The target is 5-carboxymethyl-2-hydroxymuconate isomerase from Nitrospirota: MPHVVIESTGELQAVYQAFAPMLQRTEGEIVKVQECYLAKSGREALLDAVVIEQGTARSFFIQLKRHETTITVRLLPATDPEKTPAVKKAMALVAGLIRKVYPASRYGKTNLQEYLESPVSM

The starting antibody Fv, numbered sequentially along its heavy (H:) and light (L:) chains: VH: EVQLVESGGGLVQPGGSLRLSCAASGFTFSSYNMHWVRQATGKGLEWVSGIITSGKTYYPDSVKGRFTISRENAKNSLYLQMNSLRAGDTAVYYCARGMPGSPSPFGPMDVWGQGTTVTVSS VL: DIQMTQSPSTLSASVGDRVTITCRASQSIFFFLAWYQQKPGKAPKLLIYKASSLHSGVPSRFSGSGSGTEFTLTISSLQPDDFATYYCKQGFSLPTFGQGTKVEIK

Modelled complex:
Amino acid sequence: MPHVVIESTGELQAVYQAFAPMLQRTEGEIVKVQECYLAKSGREALLDAVVIEQGTARSFFIQLKRHETTITVRLLPATDPEKTPAVKKAMALVAGLIRKVYPASRYGKTNLQEYLESPVSM
Amino acid sequence: EVQLVESGGGLVQPGGSLRLSCAASGFTFSSYNMHWVRQATGKGLEWVSGIITSGKTYYPDSVKGRFTISRENAKNSLYLQMNSLRAGDTAVYYCARGMPGSPSPFGPMDVWGQGTTVTVSS
Amino acid sequence: DIQMTQSPSTLSASVGDRVTITCRASQSIFFFLAWYQQKPGKAPKLLIYKASSLHSGVPSRFSGSGSGTEFTLTISSLQPDDFATYYCKQGFSLPTFGQGTKVEIK
Repeated sequence: MPHVVIESTGELQAVYQAFAPMLQRTEGEIVKVQECYLAKSGREALLDAVVIEQGTARSFFIQLKRHETTITVRLLPATDPEKTPAVKKAMALVAGLIRKVYPASRYGKTNLQEYLESPVSM
Repeated sequence: EVQLVESGGGLVQPGGSLRLSCAASGFTFSSYNMHWVRQATGKGLEWVSGIITSGKTYYPDSVKGRFTISRENAKNSLYLQMNSLRAGDTAVYYCARGMPGSPSPFGPMDVWGQGTTVTVSS
Repeated sequence: DIQMTQSPSTLSASVGDRVTITCRASQSIFFFLAWYQQKPGKAPKLLIYKASSLHSGVPSRFSGSGSGTEFTLTISSLQPDDFATYYCKQGFSLPTFGQGTKVEIK
């Protein structure tokens, strides 16, 4: 299962407040993160993502969970998308947003390292 | 004229097997996620299986390994093979259609059949 | 598993009453909540999906609200056709239903 652990004591409220729709467009591929929903507890958030690759659209949620020293980025099981490169890029965009909000944070355990070495600009 | 009609219920001894069928009509069957939900007499609803358009299947722990959901798109038919039946499996079994437009394998169920009764008794 | 708890288990009401049924999830399910109506001897019928969206053909006296862990179904003015059992169901993970709320004539 694709995942990113981010070592941070930061609250998800700040990620939610900083969120703006994200778009990454490359040849034959569109990756969009279009909405952020924060749980009342502040310890979980969902990000509404859509990817288009080779003419196929996939809609899914990316799930953030805050633990005492980490924020985890995972795919929400309730949407269970095919784990394509475009889906993994969407997760990397979200991880990058968290790093932008918390610049002192660091990537911890992950199987998406290939996608995280591309900085999110704009 | 969307319809789901269950059949194959009956009386069976513990340890026995039954195969339930659900005949679908009035919609493009292959485009919809499908579910089985059961209800014991005087009790609440319990989701017992789902199958999405790709053919991926889902089960709760209470039936995993004993029940198998399948679909035959060419025949507009959904099936539930129930093995190793127990007294606790006694219920009315409903076939249900997943609501269109949701990417979730666990989404709302907008059309239900009339149910077929399974009685497991020694 | 996510446990769904409804309250009350049974309520008595008169035609014209405002009826409120609550549903509590053991953890956040965001808006992945649906409400169903069931009458004796019949299959359930979908009323509300996404916590607050009214399903096609459902009378406007039905409404849903809430997000996260606490949700309500409201019938603004109870009609004879509304005496039934109501179930909430979460779809955030493997589906689970609340135990049901029976609405009876007072």

All structures and binding changes here were predicted by computer, not measured.

The first mutant combined H:Y58P, L:F30R and L:F31V. H:Tyr58, in CDR-H2, had hydrogen-bonded to the target's Asp80 (target residues carry no prefix). In CDR-L1, L:Phe30 had covered Tyr37, Ala39, Glu44, Ala45 and Leu46, while L:Phe31 leaned on Tyr37. The substitutions compromised predicted affinity, so the starting antibody remained the working design. No reliable pose emerged, perhaps because three contacting rings vanished together.

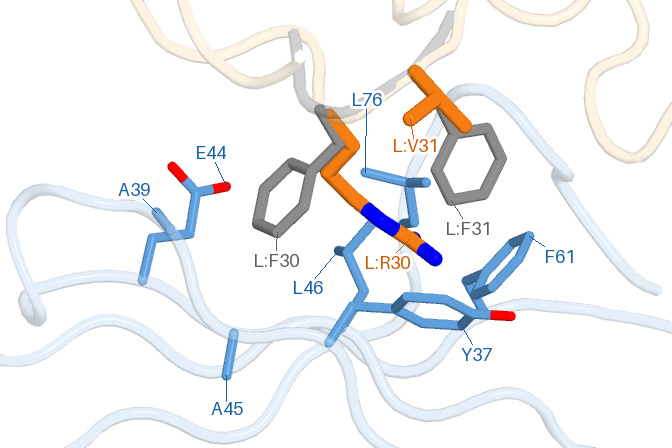
L:F30R and L:F31V overlaid on the earlier pose, with old side chains gray, new ones orange, and target residues including Tyr37 and Leu46 blue. In every panel, a dashed line is a polar contact in that particular model; the text follows the consensus of the predictions, so the two can differ.

Next, H:Y58I replaced the same Asp80 partner, and H:P103Q changed a CDR-H3 proline resting against Ser59. The predicted verdict was a setback. The antibody could not be placed with confidence, leaving the lost tyrosine hydrogen bond only a possible cause.

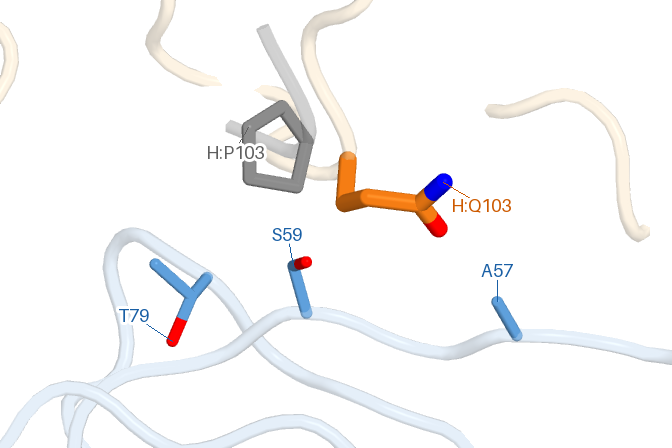
H:P103Q near Ala57, Ser59 and Thr79.

H:P103K changed that proline again, alongside L:F92Y and L:S93D in CDR-L3, where L:Phe92 had contacted Leu76 and L:Ser93 grazed Ala78. This mutant outperformed the working design in predicted binding and replaced it. H:Lys103 formed a salt bridge with Asp48, hydrogen-bonded to Ser59 and lay along the strand from Ser59 to Phe61. L:Tyr92 touched Leu46 and Leu76 and hydrogen-bonded to Glu44 and Gln63, while L:Asp93 still only grazed Ala78. The lysine and tyrosine probably helped by pairing nonpolar contact with a well-matched polar tip.

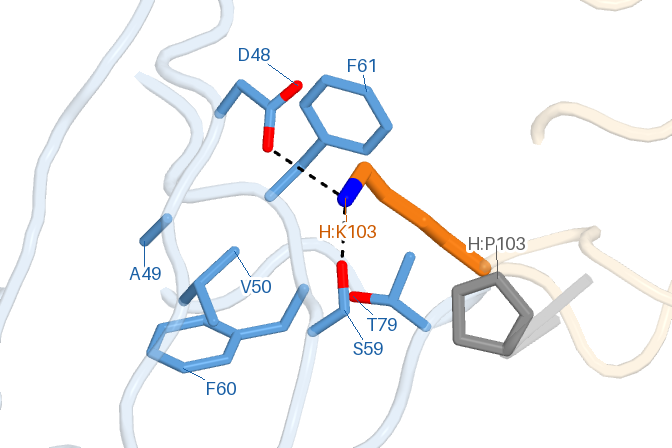
H:P103K beside Asp48, Ser59 and Phe61.

L:Y92F then removed the new hydroxyl, accompanied by H:S104R and L:S28R. H:Ser104 had hydrogen-bonded to Ala78's backbone, and L:Ser28 had brushed Ala39. Together they sharply reduced predicted binding. There was no dependable pose to inspect, but phenylalanine could not have kept the bonds to Glu44 and Gln63.

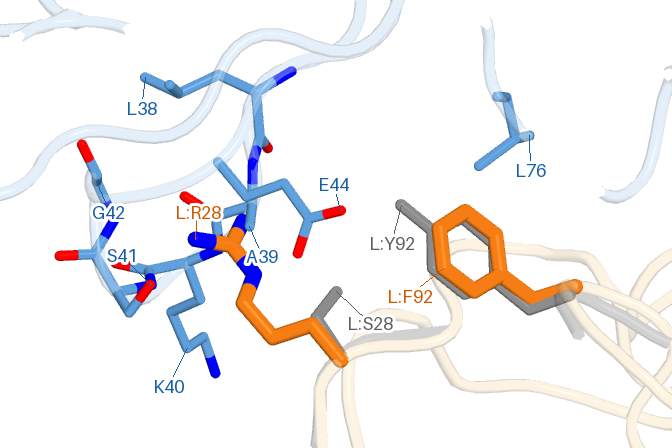
L:Y92F and L:S28R overlaid on the earlier pose, near Ala39, Glu44 and Leu76.

H:F106I, L:F31P and L:Y92G replaced the ring on Ala78, the ring against Tyr37 and Phe61, and the tyrosine reaching Glu44 and Gln63. With these made, the antibody was expected to grip far more loosely. Its placement became uncertain; lost aromatic surface and loops reshaped by proline and glycine were both plausible causes.

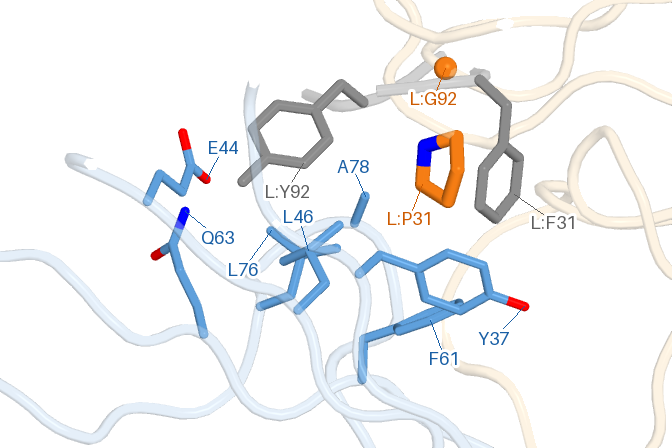
L:Y92G and L:F31P with Tyr37, Glu44 and Gln63.

H:K103N exchanged the lysine paired with Asp48, while L:F30R exchanged the ring spanning Tyr37 and Leu46. This mutant was predicted to bind far worse and settled into no clear pose. Asparagine could not supply the salt bridge, and arginine probably suited the largely nonpolar patch poorly.

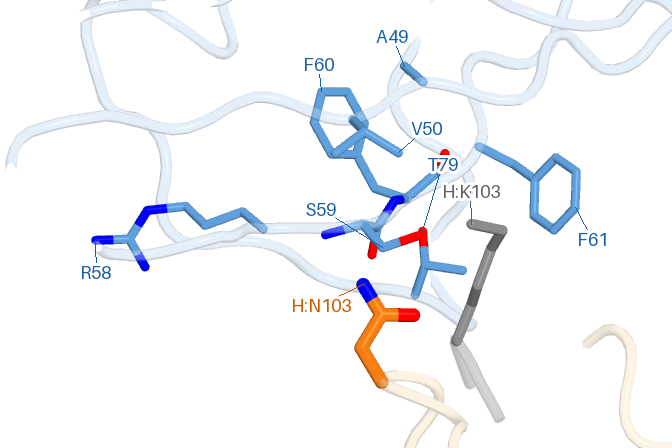
H:K103N overlaid on the earlier pose, near Ser59, Phe60 and Phe61.

H:P105K replaced a proline lying on Ala78, and L:P95A one with no lasting target contact. The pair greatly boosted predicted affinity and joined the working design. H:Lys105 kept the Ala78 contact, hydrogen-bonded to Pro77's backbone and made a backbone-to-backbone bond with Ala78, although H:Lys56 lost its salt bridge to Asp80. Proline lacks a backbone NH, so replacing it may have let CDR-H3 engage this short helical stretch. L:P95A could have contributed indirectly.

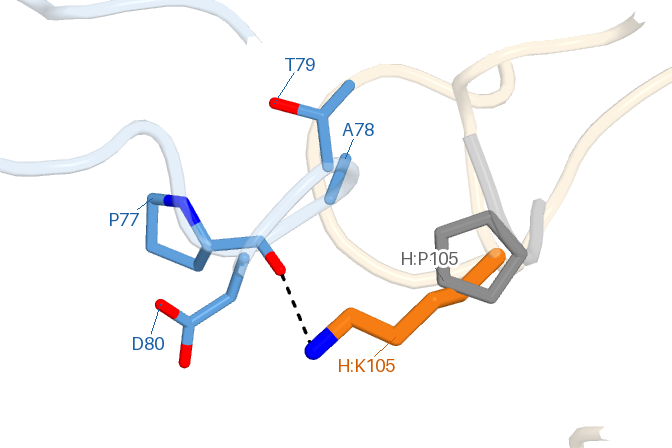
H:P105K beside Pro77, Ala78 and Asp80.

L:S28R, L:F30Y and L:G91D came next. The serine had skimmed Ala39 and Glu44, the phenylalanine had covered the patch around Tyr37, and the glycine had just reached Ala78. The computed result was a major setback, without a trustworthy pose. A buried hydroxyl or a crowded aspartate might have been responsible.

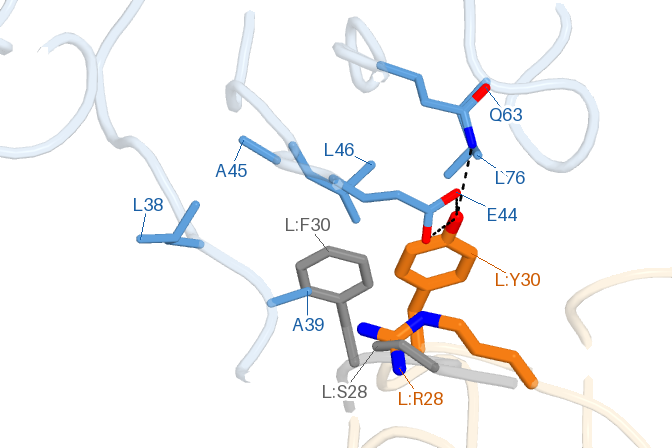
L:F30Y and L:S28R near Ala39, Glu44 and Leu46.

L:S28R was tried again with H:S104Y, whose serine now only brushed Ala78 and Thr79. This antibody underperformed the working design in predicted binding. Yet H:Tyr104 lay against Phe61 and Thr79, L:Arg28 touched Ala39 and formed a salt bridge with Glu44, and L:Phe32 reached Ala78. These added contacts did not explain the decline.

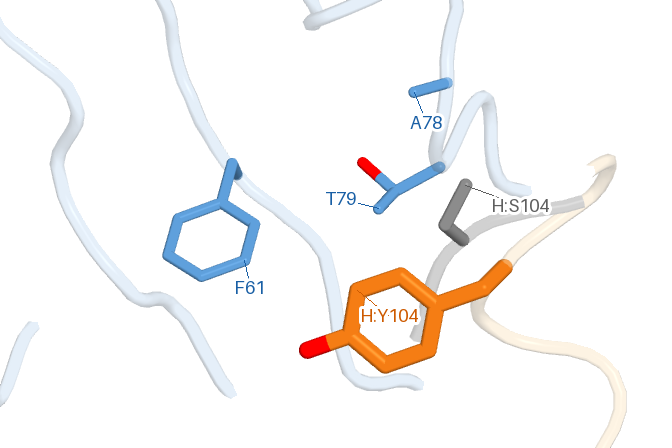
H:S104Y with Phe61, Ala78 and Thr79.

H:Y32H, in CDR-H1, and L:L94V altered two residues without persistent target contacts. They boosted predicted binding and were carried forward. Neither new side chain engaged the target steadily, but Asp80 gained a hydrogen bond from H:Tyr58 and a salt bridge from H:Lys105, suggesting a subtle repositioning of the loops.

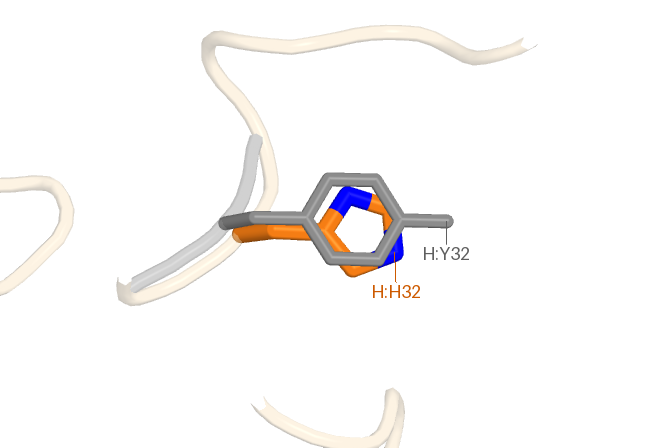
H:Y32H, with no target residue close enough to draw.

H:K103G stripped away the side chain joining Asp48, the Ser59 strand and Thr79, while L:I29D changed a residue without stable target contact. The modelled grip became far looser, and no convincing pose remained. Losing the lysine was a likely cause, though aspartate may also have unsettled CDR-L1.

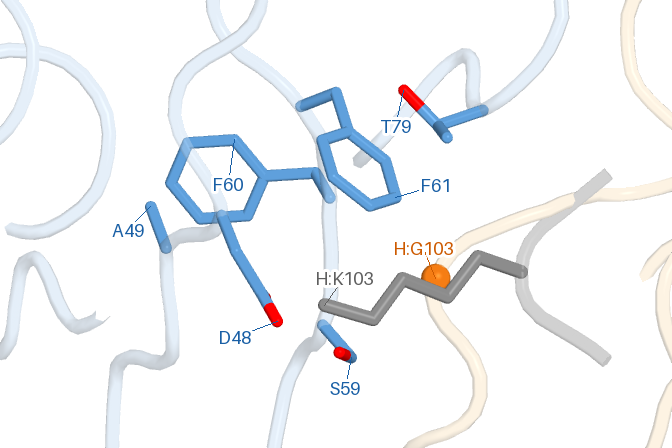
H:K103G near Asp48, Ser59 and Phe61.

H:H32Y restored tyrosine at a position away from the target, and H:F106Y added a hydroxyl to the ring on Ala78. The mutant was predicted to bind about as well and was not adopted. H:Tyr106 kept the Ala78 contact, and H:Tyr32 made no steady one. Unless their effects cancelled, both swaps were tolerated.

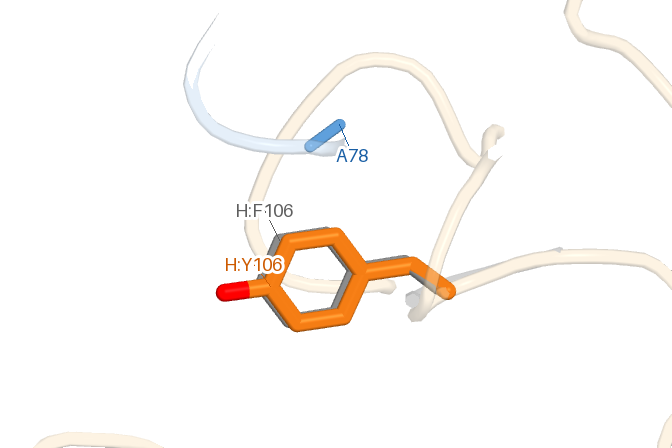
H:F106Y beside Ala78.

H:K103E reversed the charge facing Asp48, and L:Y92V shortened the residue bonded to Glu44 and Gln63. These substitutions severely compromised predicted affinity. The pose was unresolved, but glutamate would probably repel Asp48, and valine offered no hydroxyl.

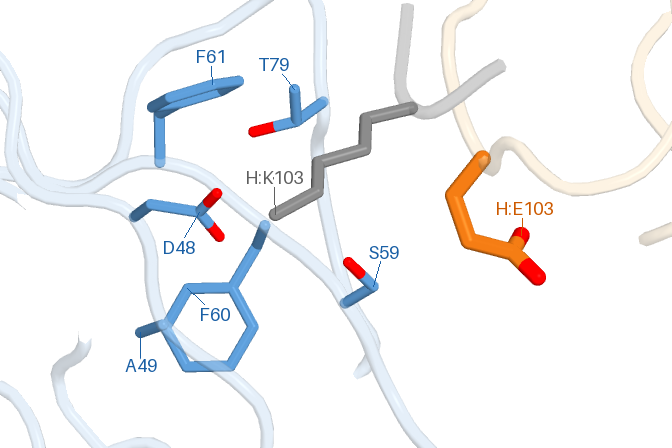
H:K103E overlaid on the earlier pose, near Asp48 and Ser59.

H:Y58D and L:F30V replaced the tyrosine bonded to Asp80 and the ring spread across Tyr37 to Ala39 and Glu44 to Leu46. The prediction was a large setback. H:Asp58 held no steady contact, and L:Val30 reached only Glu44. Despite new contacts from H:Lys56 to Asp80 and L:Tyr92 to Glu44, H:Lys105 lost Pro77, L:Phe31 lost Phe61 and L:Tyr92 lost Leu46. The two rings may have helped seat the whole interface.

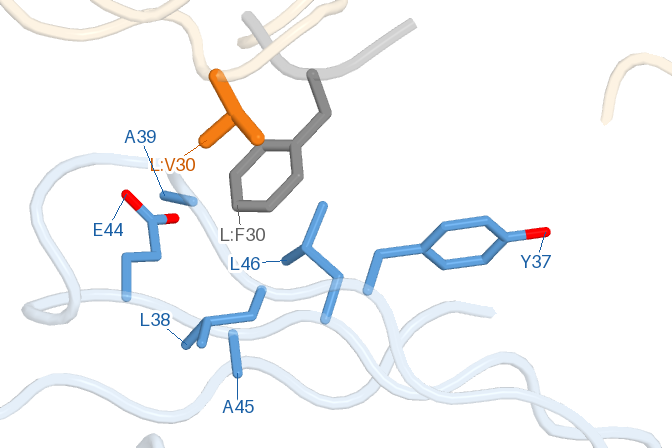
L:F30V with Tyr37, Glu44 and Leu46.

H:S104Y revisited the serine skimming Ala78 and Thr79, now with L:Y92R at the tyrosine touching Glu44, Gln63, Leu46 and Leu76. This mutant fell far short of the working design in predicted binding. H:Tyr104 again met Phe61 and Thr79. L:Arg92 formed a salt bridge with Glu44 but sat near the positive Lys65. That repulsion and the lost leucine contacts probably outweighed the new pairing.

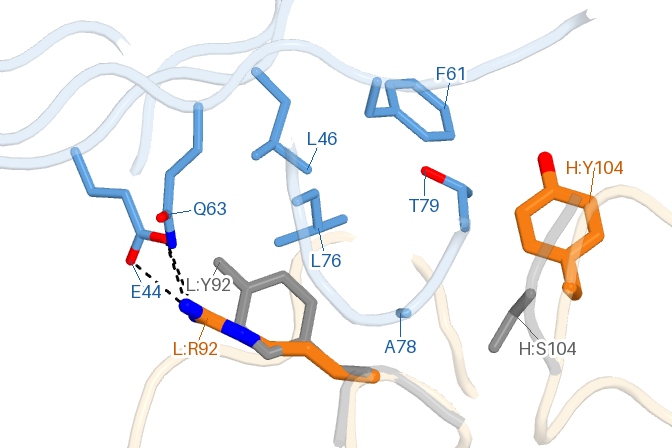
L:Y92R and H:S104Y with Glu44, Phe61 and Thr79.

L:Y92D changed the same tyrosine, while L:F32L replaced a ring nestled among Leu46, Phe61 and Leu76. Predicted binding dropped steeply, with no reliable pose. Aspartate likely put negative charge beside Glu44, and leucine may have filled the hydrophobic site less completely.

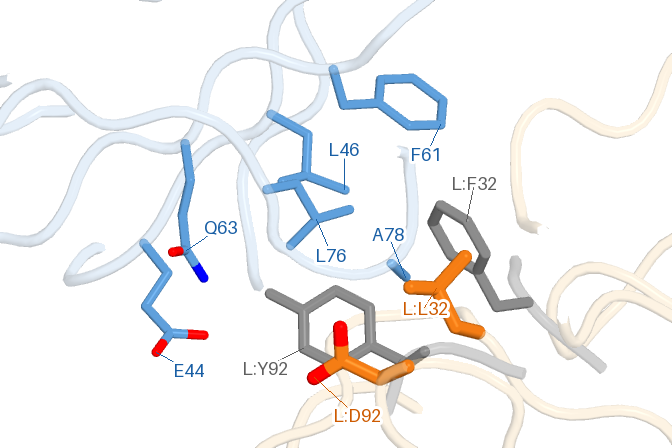
L:Y92D and L:F32L near Glu44, Leu46, Phe61 and Leu76.

H:Y58F removed the hydroxyl facing Asp80, and L:F31R replaced the ring on Tyr37 and Phe61. With both made, the antibody was expected to hold the target more loosely. Neither new residue maintained contact, suggesting that the hydroxyl, the aromatic packing or both had mattered.

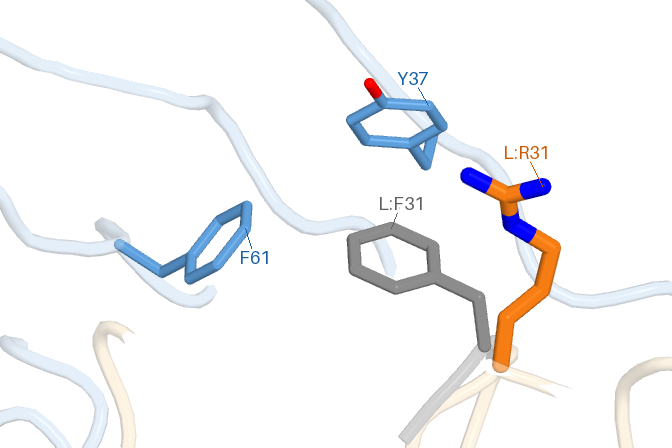
L:F31R beside Tyr37 and Phe61.

The best design overall carried H:Y32H, H:P103K, H:P105K, L:F92Y, L:S93D, L:L94V and L:P95A. It had a confidently modelled interface and was predicted to bind far better than the start: VH: EVQLVESGGGLVQPGGSLRLSCAASGFTFSSHNMHWVRQATGKGLEWVSGIITSGKTYYPDSVKGRFTISRENAKNSLYLQMNSLRAGDTAVYYCARGMPGSKSKFGPMDVWGQGTTVTVSS VL: DIQMTQSPSTLSASVGDRVTITCRASQSIFFFLAWYQQKPGKAPKLLIYKASSLHSGVPSRFSGSGSGTEFTLTISSLQPDDFATYYCKQGYDVATFGQGTKVEIK

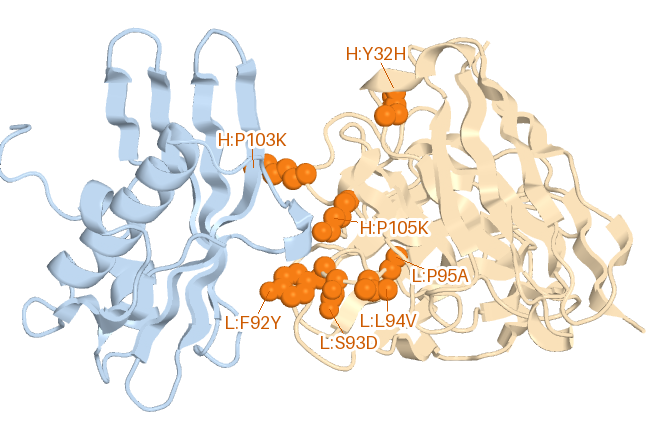
The final complex, with the target pale blue, the antibody pale orange and the substituted side chains as orange spheres.

The predictions favored aromatic light-chain residues against the target's nonpolar surface: L:Phe30, L:Phe31 and L:Phe32 over Tyr37, Leu46, Phe61 and Leu76, plus L:Tyr92 with its hydroxyl reaching Glu44 and Gln63. From the heavy chain they favored positive charges and hydrogen-bond donors, with H:Lys103 at Asp48, and H:Lys105, H:Tyr58 and H:Lys56 around Asp80 in the final model. H:Lys105 also bonded to the backbone of Pro77 and Ala78, while either phenylalanine or tyrosine appeared to serve at H:106.

They disfavored shrinking or charging the light-chain rings, giving up H:Lys103, placing acids near Glu44, Asp48 or Asp80, and combinations with a bulky residue at H:104 or arginine at L:28, even when contacts were added. Every mutant carried several substitutions, so these preferences for single positions remain inferences.